# Exploring a nanobody's interface with an outer membrane protein

The target is an outer membrane protein from Pseudomonadota, possibly a single domain of it: MKALKWWLAVLSVAALPVHAADFKLGFVNIERIYREAGVSVAIYKKLDKEFSSRREELKKMETRAKDLESMLAKNSLSPDDRKRYEREYAGLDRDYRAKSRELAEDYNQRRNEEFAGVTERANRAVKDIAQRENYDLILQEAVYINPKFDLTPQVLKELDK

The starting nanobody, numbered sequentially along its chain: EVQLVESGGGLVQPGGSLTLSCAASGFDFDLYFMAWYRQAPGKKRELVAGISFLGTTKYMDSVKGRFTISRDNAKNSVYLQMNSLRAEDTAVYYCARIQSILSTSPDNADSWGQGTLVTVSS

Structure prediction before any mutation:
Amino acid sequence: MKALKWWLAVLSVAALPVHAADFKLGFVNIERIYREAGVSVAIYKKLDKEFSSRREELKKMETRAKDLESMLAKNSLSPDDRKRYEREYAGLDRDYRAKSRELAEDYNQRRNEEFAGVTERANRAVKDIAQRENYDLILQEAVYINPKFDLTPQVLKELDK
Amino acid sequence: EVQLVESGGGLVQPGGSLTLSCAASGFDFDLYFMAWYRQAPGKKRELVAGISFLGTTKYMDSVKGRFTISRDNAKNSVYLQMNSLRAEDTAVYYCARIQSILSTSPDNADSWGQGTLVTVSS
């Protein structure tokens, strides 16, 4: 008879709501932050200005290439003029390839330098939200996520301060 | 490894429309030039349209005003909207990663998709 009371007391202790606290999951779309944050938009505008003269140079080369194509299409073009325009087009294409590659490399470097600060601020904002609102885990990649877990708007708001 | 996967080809009547899609993977898509080429039976592969990473577009003369190339860097994708289709547009269409928006030569491409067939027939 006394053994049954011991079993009931053990079951009562095991039934304590130690697991009453819910697991709190969040999600952050990092790509959306890089695209939509006010600081991100400002960085892209800054980079656009910084590279504008080099972009214009490429555009002038593209325009000249189109002019050469038009000249080479003329039926009245002399053999000597045809050879001269063809040489110019080949040289223009070599220069265009070199300058466009250099621009892409420099742009990528500058973009990475500017966004390093955004990454740190985003991580700090996520950590602050997680601590303040008691998140257990925040993911940055998912095949599917219910919008109720999506913290991206909150992080965007935090980054705009 | 670079992968380019075309879709959206099919049979369409003259005057109809199609949208081709190309999904890219295995490289930093934002920093590369992309293009559509086509190859009709018994003919050489030819440039249809190209797009720079800066958004500049180029079109072959016969498709100007009918075709539109575009890109979506968030989806790593290139598109070709083809309107007012004609029988001479019948070809296998290839997505390509290219080195220059100026060149029309197939040697300009360093990577190719497998192609998608477009047939324009009454």
């Amino acid at each position: 008879m006394k053994a049954l009371k011991w079993w009931l007391a053990v079951l009562s202790v095991a039934a304590l709501p130690v697991h009453a606290a819910d697991f709190k999951l969040g999600f952050v779309n990092i790509e959306r932050i890089y695209r939509e944050a006010g600081v991100s938009v400002a960085i892209y505008k800054k980079l656009d200005k910084e590279f504008s003269s080099r972009r214009e140079e490429l555009k002038k080369m593209e325009t000249r290439a189109k002019d050469l194509e038009s000249m080479l299409a003329k039926n009245s073009l002399s053999p000597d003029d045809r050879k001269r325009y063809e040489r110019e087009y080949a040289g223009l294409d070599r220069d265009y390839r070199a300058k466009s590659r250099e621009l892409a490399e420099d742009y990528n470097q500058r973009r990475n330098e500017e966004f390093a600060g955004v990454t740190e601020r985003a991580n700090r904002a996520v950590k602050d939200i997680a601590q303040r609102e008691n998140y257990d885990l925040i993911l940055q990649e998912a095949v599917y996520i219910n919008p109720k877990f999506d913290l991206t708007p909150q992080v965007l708001k935090e980054l705009d301060k | 490894e670079v992968q380019l996967v075309e879709s959206g080809g099919g049979l369409v009547q003259p005057g109809g429309s199609l949208t081709l899609s190309c999904a890219a993977s295995g490289f930093d898509f934002d920093l590369y030039f992309m293009a559509w080429y086509r190859q009709a039976p018994g003919k050489k592969r030819e440039l249809v349209a190209g797009i720079s990473f800066l958004g500049t577009t180029k079109y072959m003369d016969s498709v100007k005003g009918r075709f539109t190339i575009s890109r979506d860097n968030a989806k790593n994708s290139v598109y070709l909207q083809m309107n007012s289709l004609r029988a001479e547009d019948t070809a296998v269409y290839y997505c390509a990663r290219i080195q220059s928006i100026l060149s029309t030569s197939p040697d300009n491409a360093d990577s190719w998709g497998q192609g998608t067939l477009v047939t324009v027939s009454s």

All structures and binding effects here are computed, and none has been checked by experiment.

1. What does F53Y+S100G do to the starting design, our first parent? Binder Phe53 rests against target Ala104, while binder Ser100 hydrogen-bonds to target Asp93 and touches Tyr96 and Arg97. The mutant ranks far lower. It has no reliable bound arrangement, and although losing the serine's hydrogen bond is a plausible cause, either replacement could be responsible.

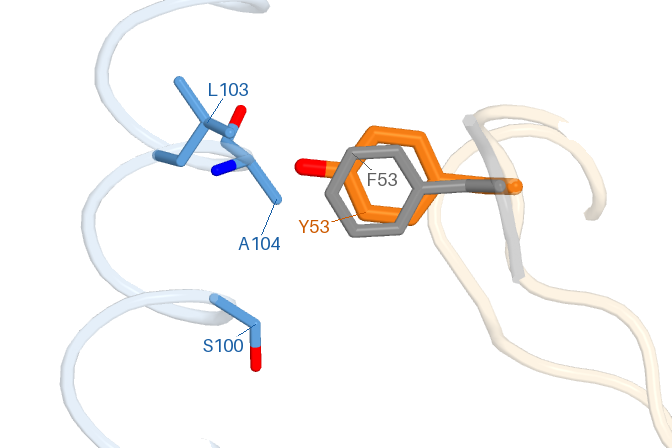
F53Y is overlaid on the parent's pose near target Ser100, Leu103 and Ala104, with the old side chain gray, the new one orange and target residues blue. Throughout, dashed lines are the polar contacts of just the one model drawn; the description keeps to bonds found in a majority of the models.

2. How does I101L+S103H fare in the third binding loop, CDR3? Binder Ile101 lies against target Glu62 and Tyr96, and binder Ser103 only grazes target Asp93 and Arg97. Predicted affinity is essentially unchanged, so the parent stays. Leucine keeps the Tyr96 contact but loses Glu62, and histidine remains as peripheral as serine, suggesting some tolerance at both positions.

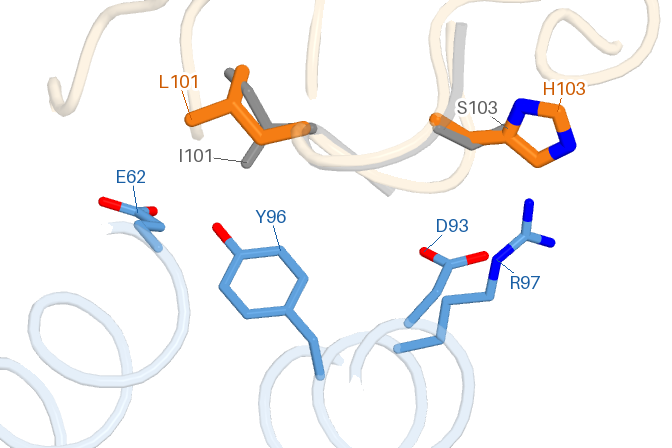
I101L+S103H is shown with target Glu62, Asp93, Tyr96 and Arg97.

3. What if S100I puts a branched hydrocarbon where the binder's serine meets target Asp93, Tyr96 and Arg97? Computed binding goes down sharply. The mutant cannot be placed on the target with confidence. Isoleucine has no hydroxyl to offer Asp93, and it may also be too bulky for this spot.

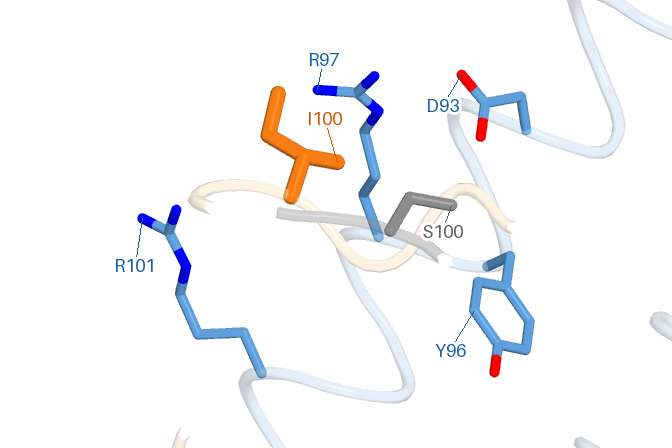
S100I is overlaid on the parent's pose beside target Asp93, Tyr96, Arg97 and Arg101.

4. Binder Leu102 sits among target Glu62, Ala65, Leu92, Asp93 and Tyr96, with its backbone hydrogen-bonded to target Tyr89. How does this mix of acidic and nonpolar neighbors receive L102K? The replacement is predicted to destabilize the complex greatly. No dependable pose emerges, but a reasonable inference is that the site needs nonpolar packing, and that the nearby acids cannot repay the cost of burying a charge.

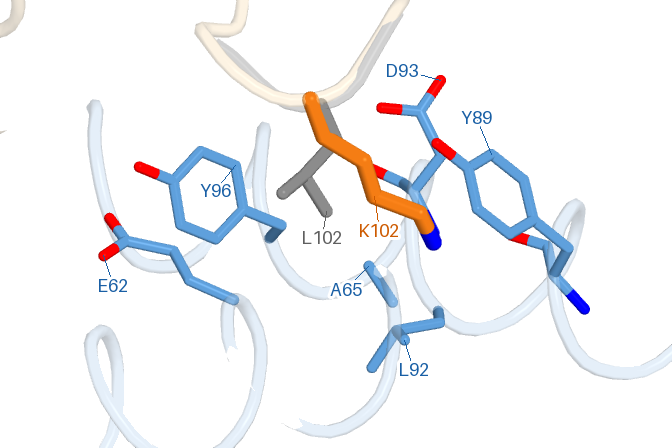
L102K is superimposed on the parent's pose among target Glu62, Ala65, Tyr89, Leu92, Asp93 and Tyr96.

5. What follows when D28G+D30P removes two acids from CDR1? Binder Asp28 brushes target Asn108 and Arg111, and binder Asp30 forms a salt bridge with that arginine. The mutant ranks about level with the parent and is not kept. Neither new residue holds a steady target contact, so the bridge may contribute little, as is common for ion pairs exposed to water.

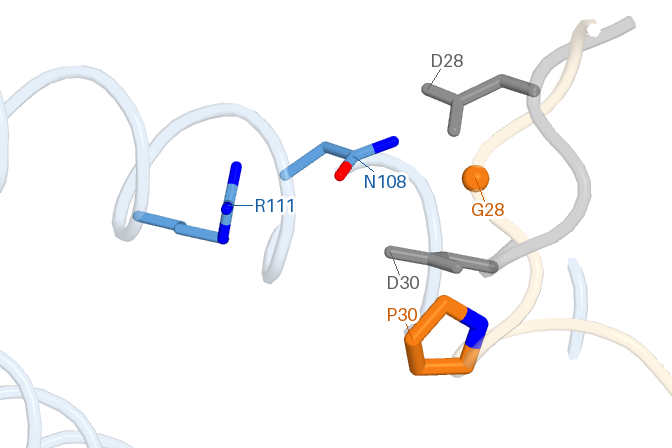
D28G+D30P is shown with target Asn108 and Arg111.

6. Binder Gln99 makes only glancing contact with target Arg97. Does it matter if Q99E turns its amide into an acid? Predicted affinity increases, and this mutant becomes the parent. Glu99 forms a salt bridge with Arg97, and elsewhere binder Leu31 gains contact with target Tyr107. The likely benefit is a complementary charge added with almost no change in shape.

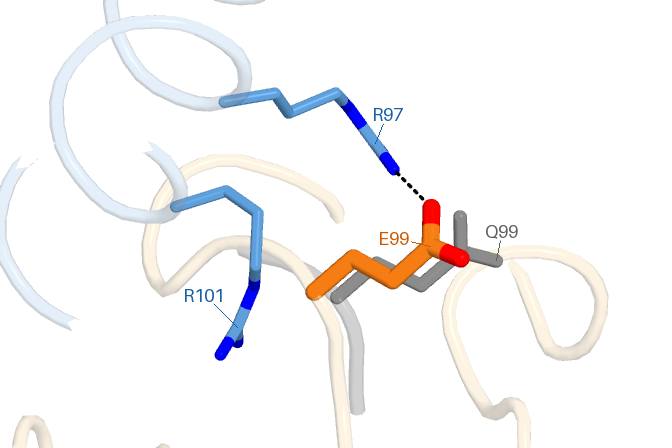
Q99E appears beside target Arg97 and Arg101.

7. What comes of trimming a methyl group in CDR2 with T56S? In the parent, binder Thr56 hydrogen-bonds to target Lys59 and Glu62 and also presses against the latter. The predicted effect is positive, and the replacement is carried forward. Ser56 retains the hydrogen bond to Glu62 but not the one to Lys59, so the contacts alone do not explain the gain.

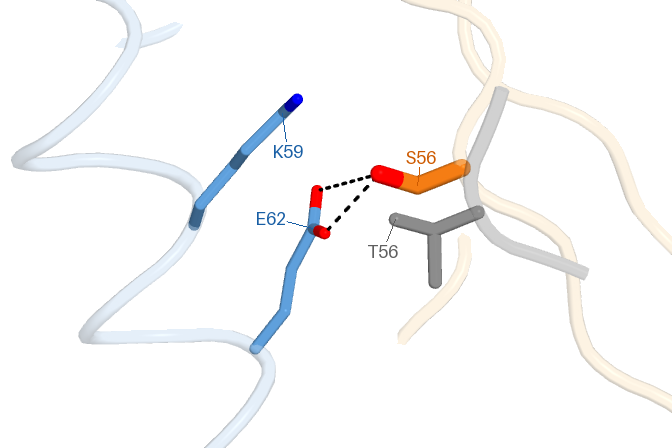
T56S is shown with target Lys59 and Glu62.

8. How does the interface respond when L31N+F33D makes two hydrophobic CDR1 residues polar? Binder Leu31 touches target Tyr107 and Asn108, and binder Phe33 touches target Tyr96 and Ser100. Computed binding goes up, making this the new parent. Asn31 lies against target Ala104 and Tyr107, while Asp33 touches and hydrogen-bonds to Tyr96, despite the like charge of target Glu62 nearby. Binder Tyr32 and Phe53 gain contacts with target Ala104 and Leu58, respectively, and binder Ser52 gains a hydrogen bond to Glu62, while binder Asp30 loses its bridge to target Arg111. The loops may be settling into a better overall fit, though neither replacement can be credited alone.

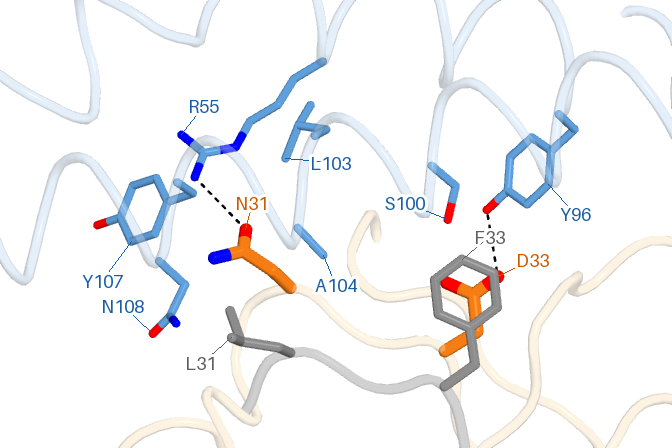
L31N+F33D is shown with target Arg55, Tyr96, Ser100, Leu103, Ala104, Tyr107 and Asn108.

9. What should we expect from F53Y+L102M, two chemically modest replacements? Binder Phe53 now rests on target Leu58 and Leu103, and binder Leu102 on target Ala65, Tyr89, Leu92, Asp93 and Tyr96. Predicted affinity decreases steeply. No convincing pose is available to inspect. A hydroxyl may be unwelcome beside the target's leucines, or flexible methionine may fit less snugly. Both mutants containing F53Y fare badly, but neither isolates it.

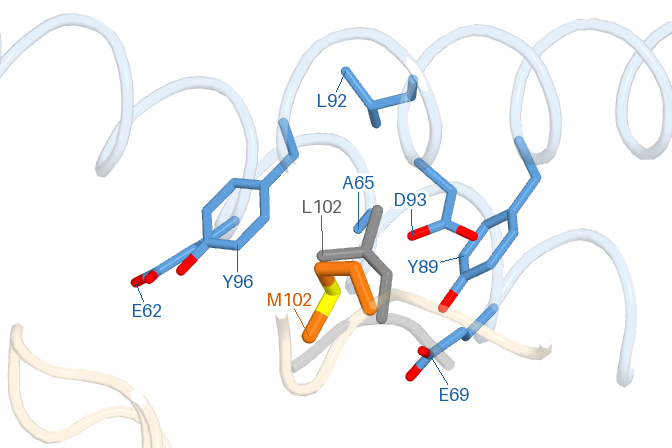
L102M is overlaid on the parent's pose among target Glu62, Ala65, Glu69, Tyr89, Leu92, Asp93 and Tyr96.

10. Besides occupying that site, binder Leu102 hydrogen-bonds through its backbone to target Tyr89. What happens when L102P ties the side chain into a ring? The predicted effect is strongly negative. Proline preserves the backbone bond and contacts with target Ala65, Asp93 and Tyr96, but no longer packs against Tyr89 or Leu92. It probably reaches too little of the site, and may also constrain the loop.

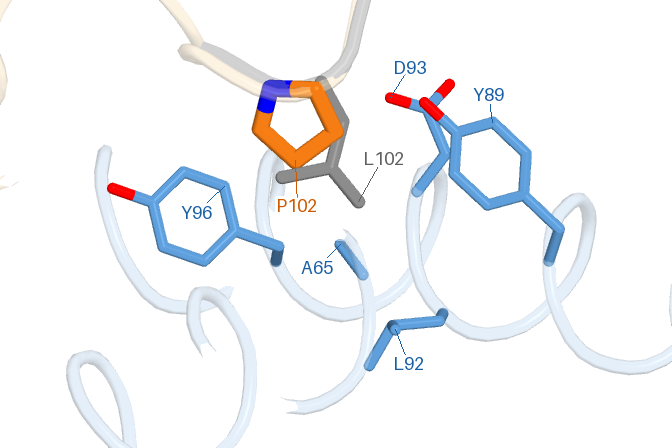
L102P appears among target Ala65, Tyr89, Leu92, Asp93 and Tyr96.

11. Where does S52P+E99W rank, given that binder Ser52 hydrogen-bonds to target Glu62 and binder Glu99 pairs with target Arg97? It ranks far below the parent. Its placement on the target is uncertain. Proline lacks the hydroxyl and tryptophan the negative charge, so the loss of either polar interaction could contribute, as could the altered shapes.

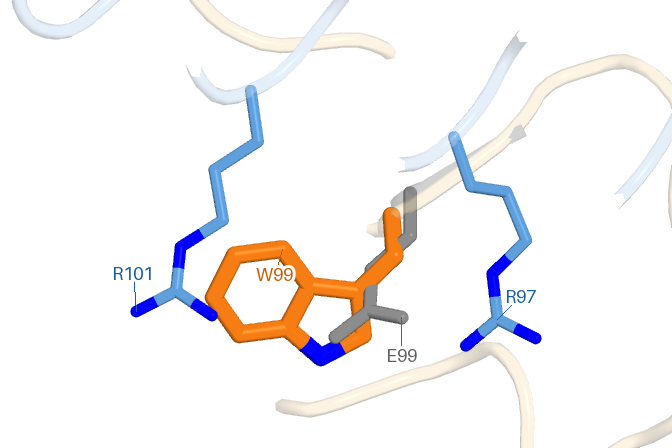
E99W is shown with target Arg97 and Arg101.

12. Does shortening binder Ile101 with I101V make a difference where it meets target Glu62 and Tyr96? Computed binding holds roughly steady, and the parent is retained. Valine, like leucine earlier, keeps only the Tyr96 contact, which suggests that packing against Glu62 from this position is dispensable.

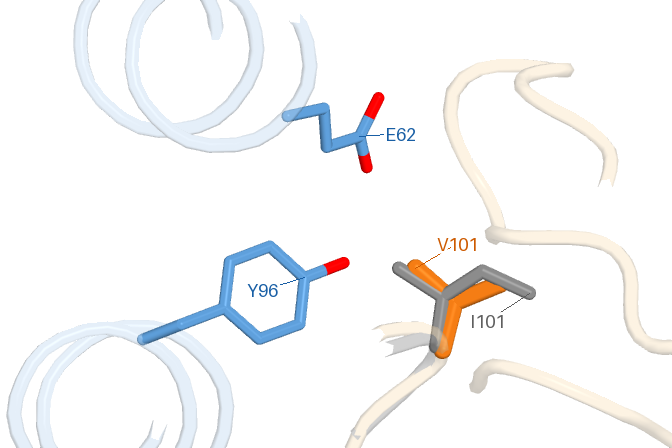
I101V appears beside target Glu62 and Tyr96.

13. Binder Ser100 hydrogen-bonds to target Asp93 and lies against target Tyr96 and Arg97. With both an acid and a base nearby, which way does S100D go? It is predicted to destabilize the complex severely. The new aspartate makes no stable target contact, and packing is also lost between binder Asn31 and target Tyr107 and between binder Asp33 and target Tyr96. Repulsion from Asp93 may outweigh attraction to Arg97 and shift the binder.

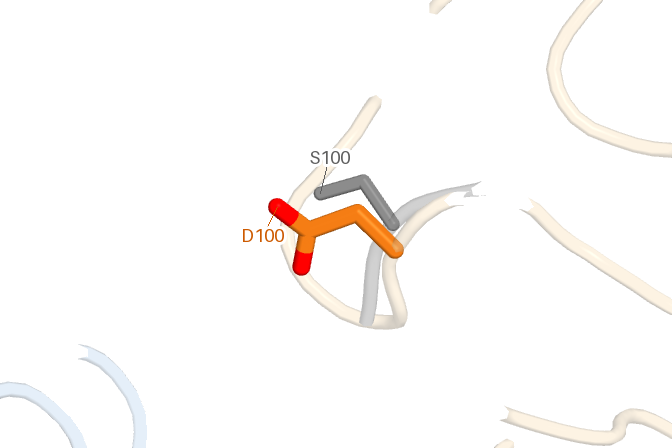
S100D is shown with the parent overlaid on the mutant's pose and no target residue close enough to draw.

14. What does L102F do by setting an aromatic ring where the binder's leucine meets target Ala65, Tyr89, Leu92, Asp93 and Tyr96? The predicted effect is about neutral, so leucine stays. Phenylalanine keeps those contacts and the backbone bond, and also reaches target Met61 and Glu62. However, binder Ile101 loses its Glu62 contact and binder Ser103 loses the hydrogen bond it makes to target Arg97 in the parent, so gains and losses may cancel.

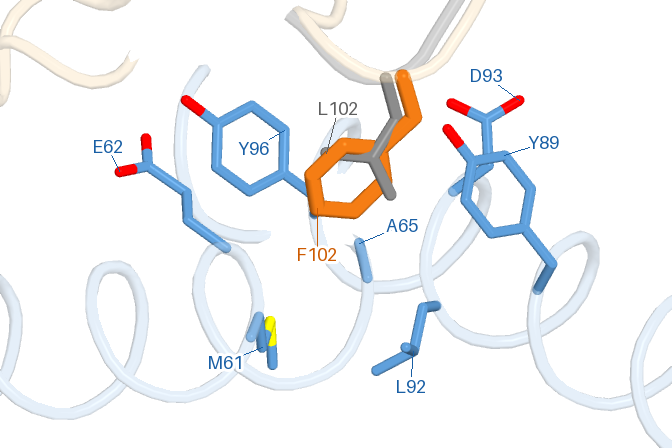
L102F is shown among target Met61, Glu62, Ala65, Tyr89, Leu92, Asp93 and Tyr96.

15. And if L102V puts a smaller hydrophobic residue among the same neighbors of binder Leu102? Predicted affinity decreases markedly. The mutant finds no trustworthy pose. Taken with the proline and phenylalanine results, this suggests that being nonpolar is not enough, and that the side chain must also reach far enough into the site.

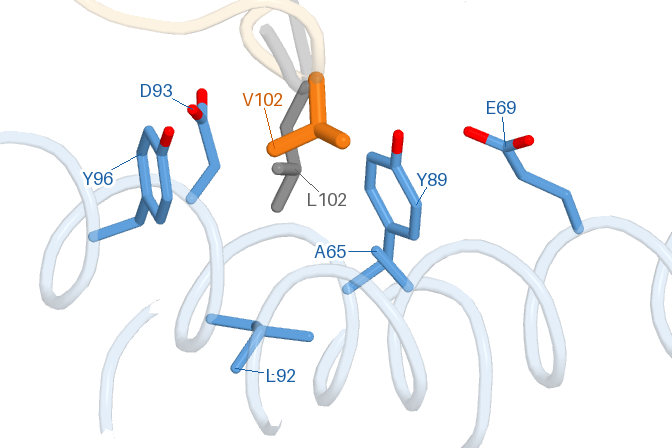
L102V is superimposed on the parent's pose among target Ala65, Glu69, Tyr89, Leu92, Asp93 and Tyr96.

16. What is the effect of S103R, which puts a long, positive side chain where binder Ser103 hydrogen-bonds to target Arg97? The mutant ranks alongside the parent and is not adopted. Arginine lies against target Asp93 and forms a salt bridge with it, but also approaches the positive Arg97, which loses its hydrogen bond to binder Asn108. These costs plausibly offset the new attraction.

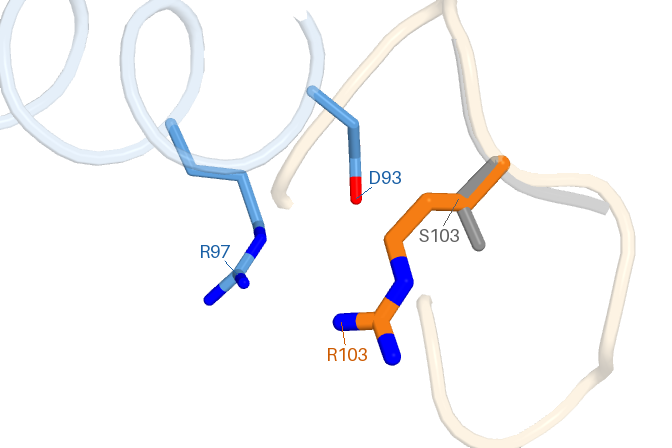
S103R appears with target Asp93 and Arg97.

The best design carries L31N+F33D+T56S+Q99E, ranks far higher than the start and has a confidently predicted interface: EVQLVESGGGLVQPGGSLTLSCAASGFDFDNYDMAWYRQAPGKKRELVAGISFLGSTKYMDSVKGRFTISRDNAKNSVYLQMNSLRAEDTAVYYCARIESILSTSPDNADSWGQGTLVTVSS

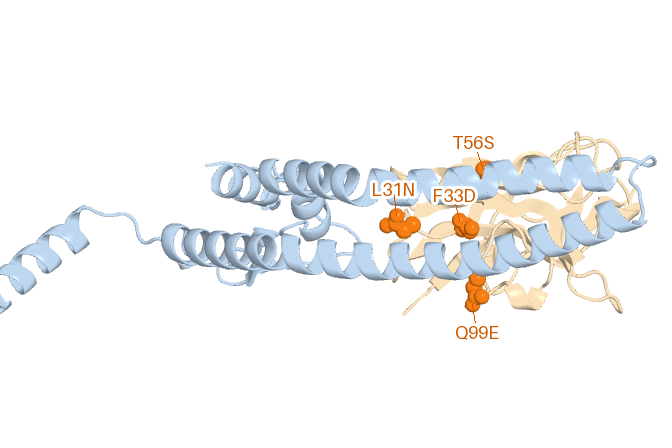
The whole final complex is shown with the target pale blue, the binder pale orange and the side chains that differ from the start as orange spheres.

On this helical target surface, the predictions favor a closely fitted CDR3. Binder position 102 needs a substantial hydrophobic side chain, leucine or phenylalanine, against target Ala65, Tyr89, Leu92 and Tyr96. Binder position 100 favors serine, small and able to donate a hydrogen bond to target Asp93, and position 99 favors glutamate opposite target Arg97. Binder positions 101 and 103 are more forgiving, with the former accepting isoleucine, leucine or valine against target Tyr96.

In the other loops, the predictions favor binder Ser56 over threonine beside target Glu62, and the binder pair Asn31 and Asp33 facing target Ala104, Tyr107 and Tyr96. Binder Ser52 and Phe53 are prudent to keep, although they are only ever replaced alongside other residues. Binder Leu54, lying along the target helix from Arg55 to Glu62, and binder Lys58, paired with target Glu69, also belong to the modeled interface but are never varied.

The predictions argue against lysine, proline or valine at binder position 102 and against isoleucine or aspartate at position 100. They also call for care with charge near target Asp93 and Arg97, where a side chain that attracts one can repel the other.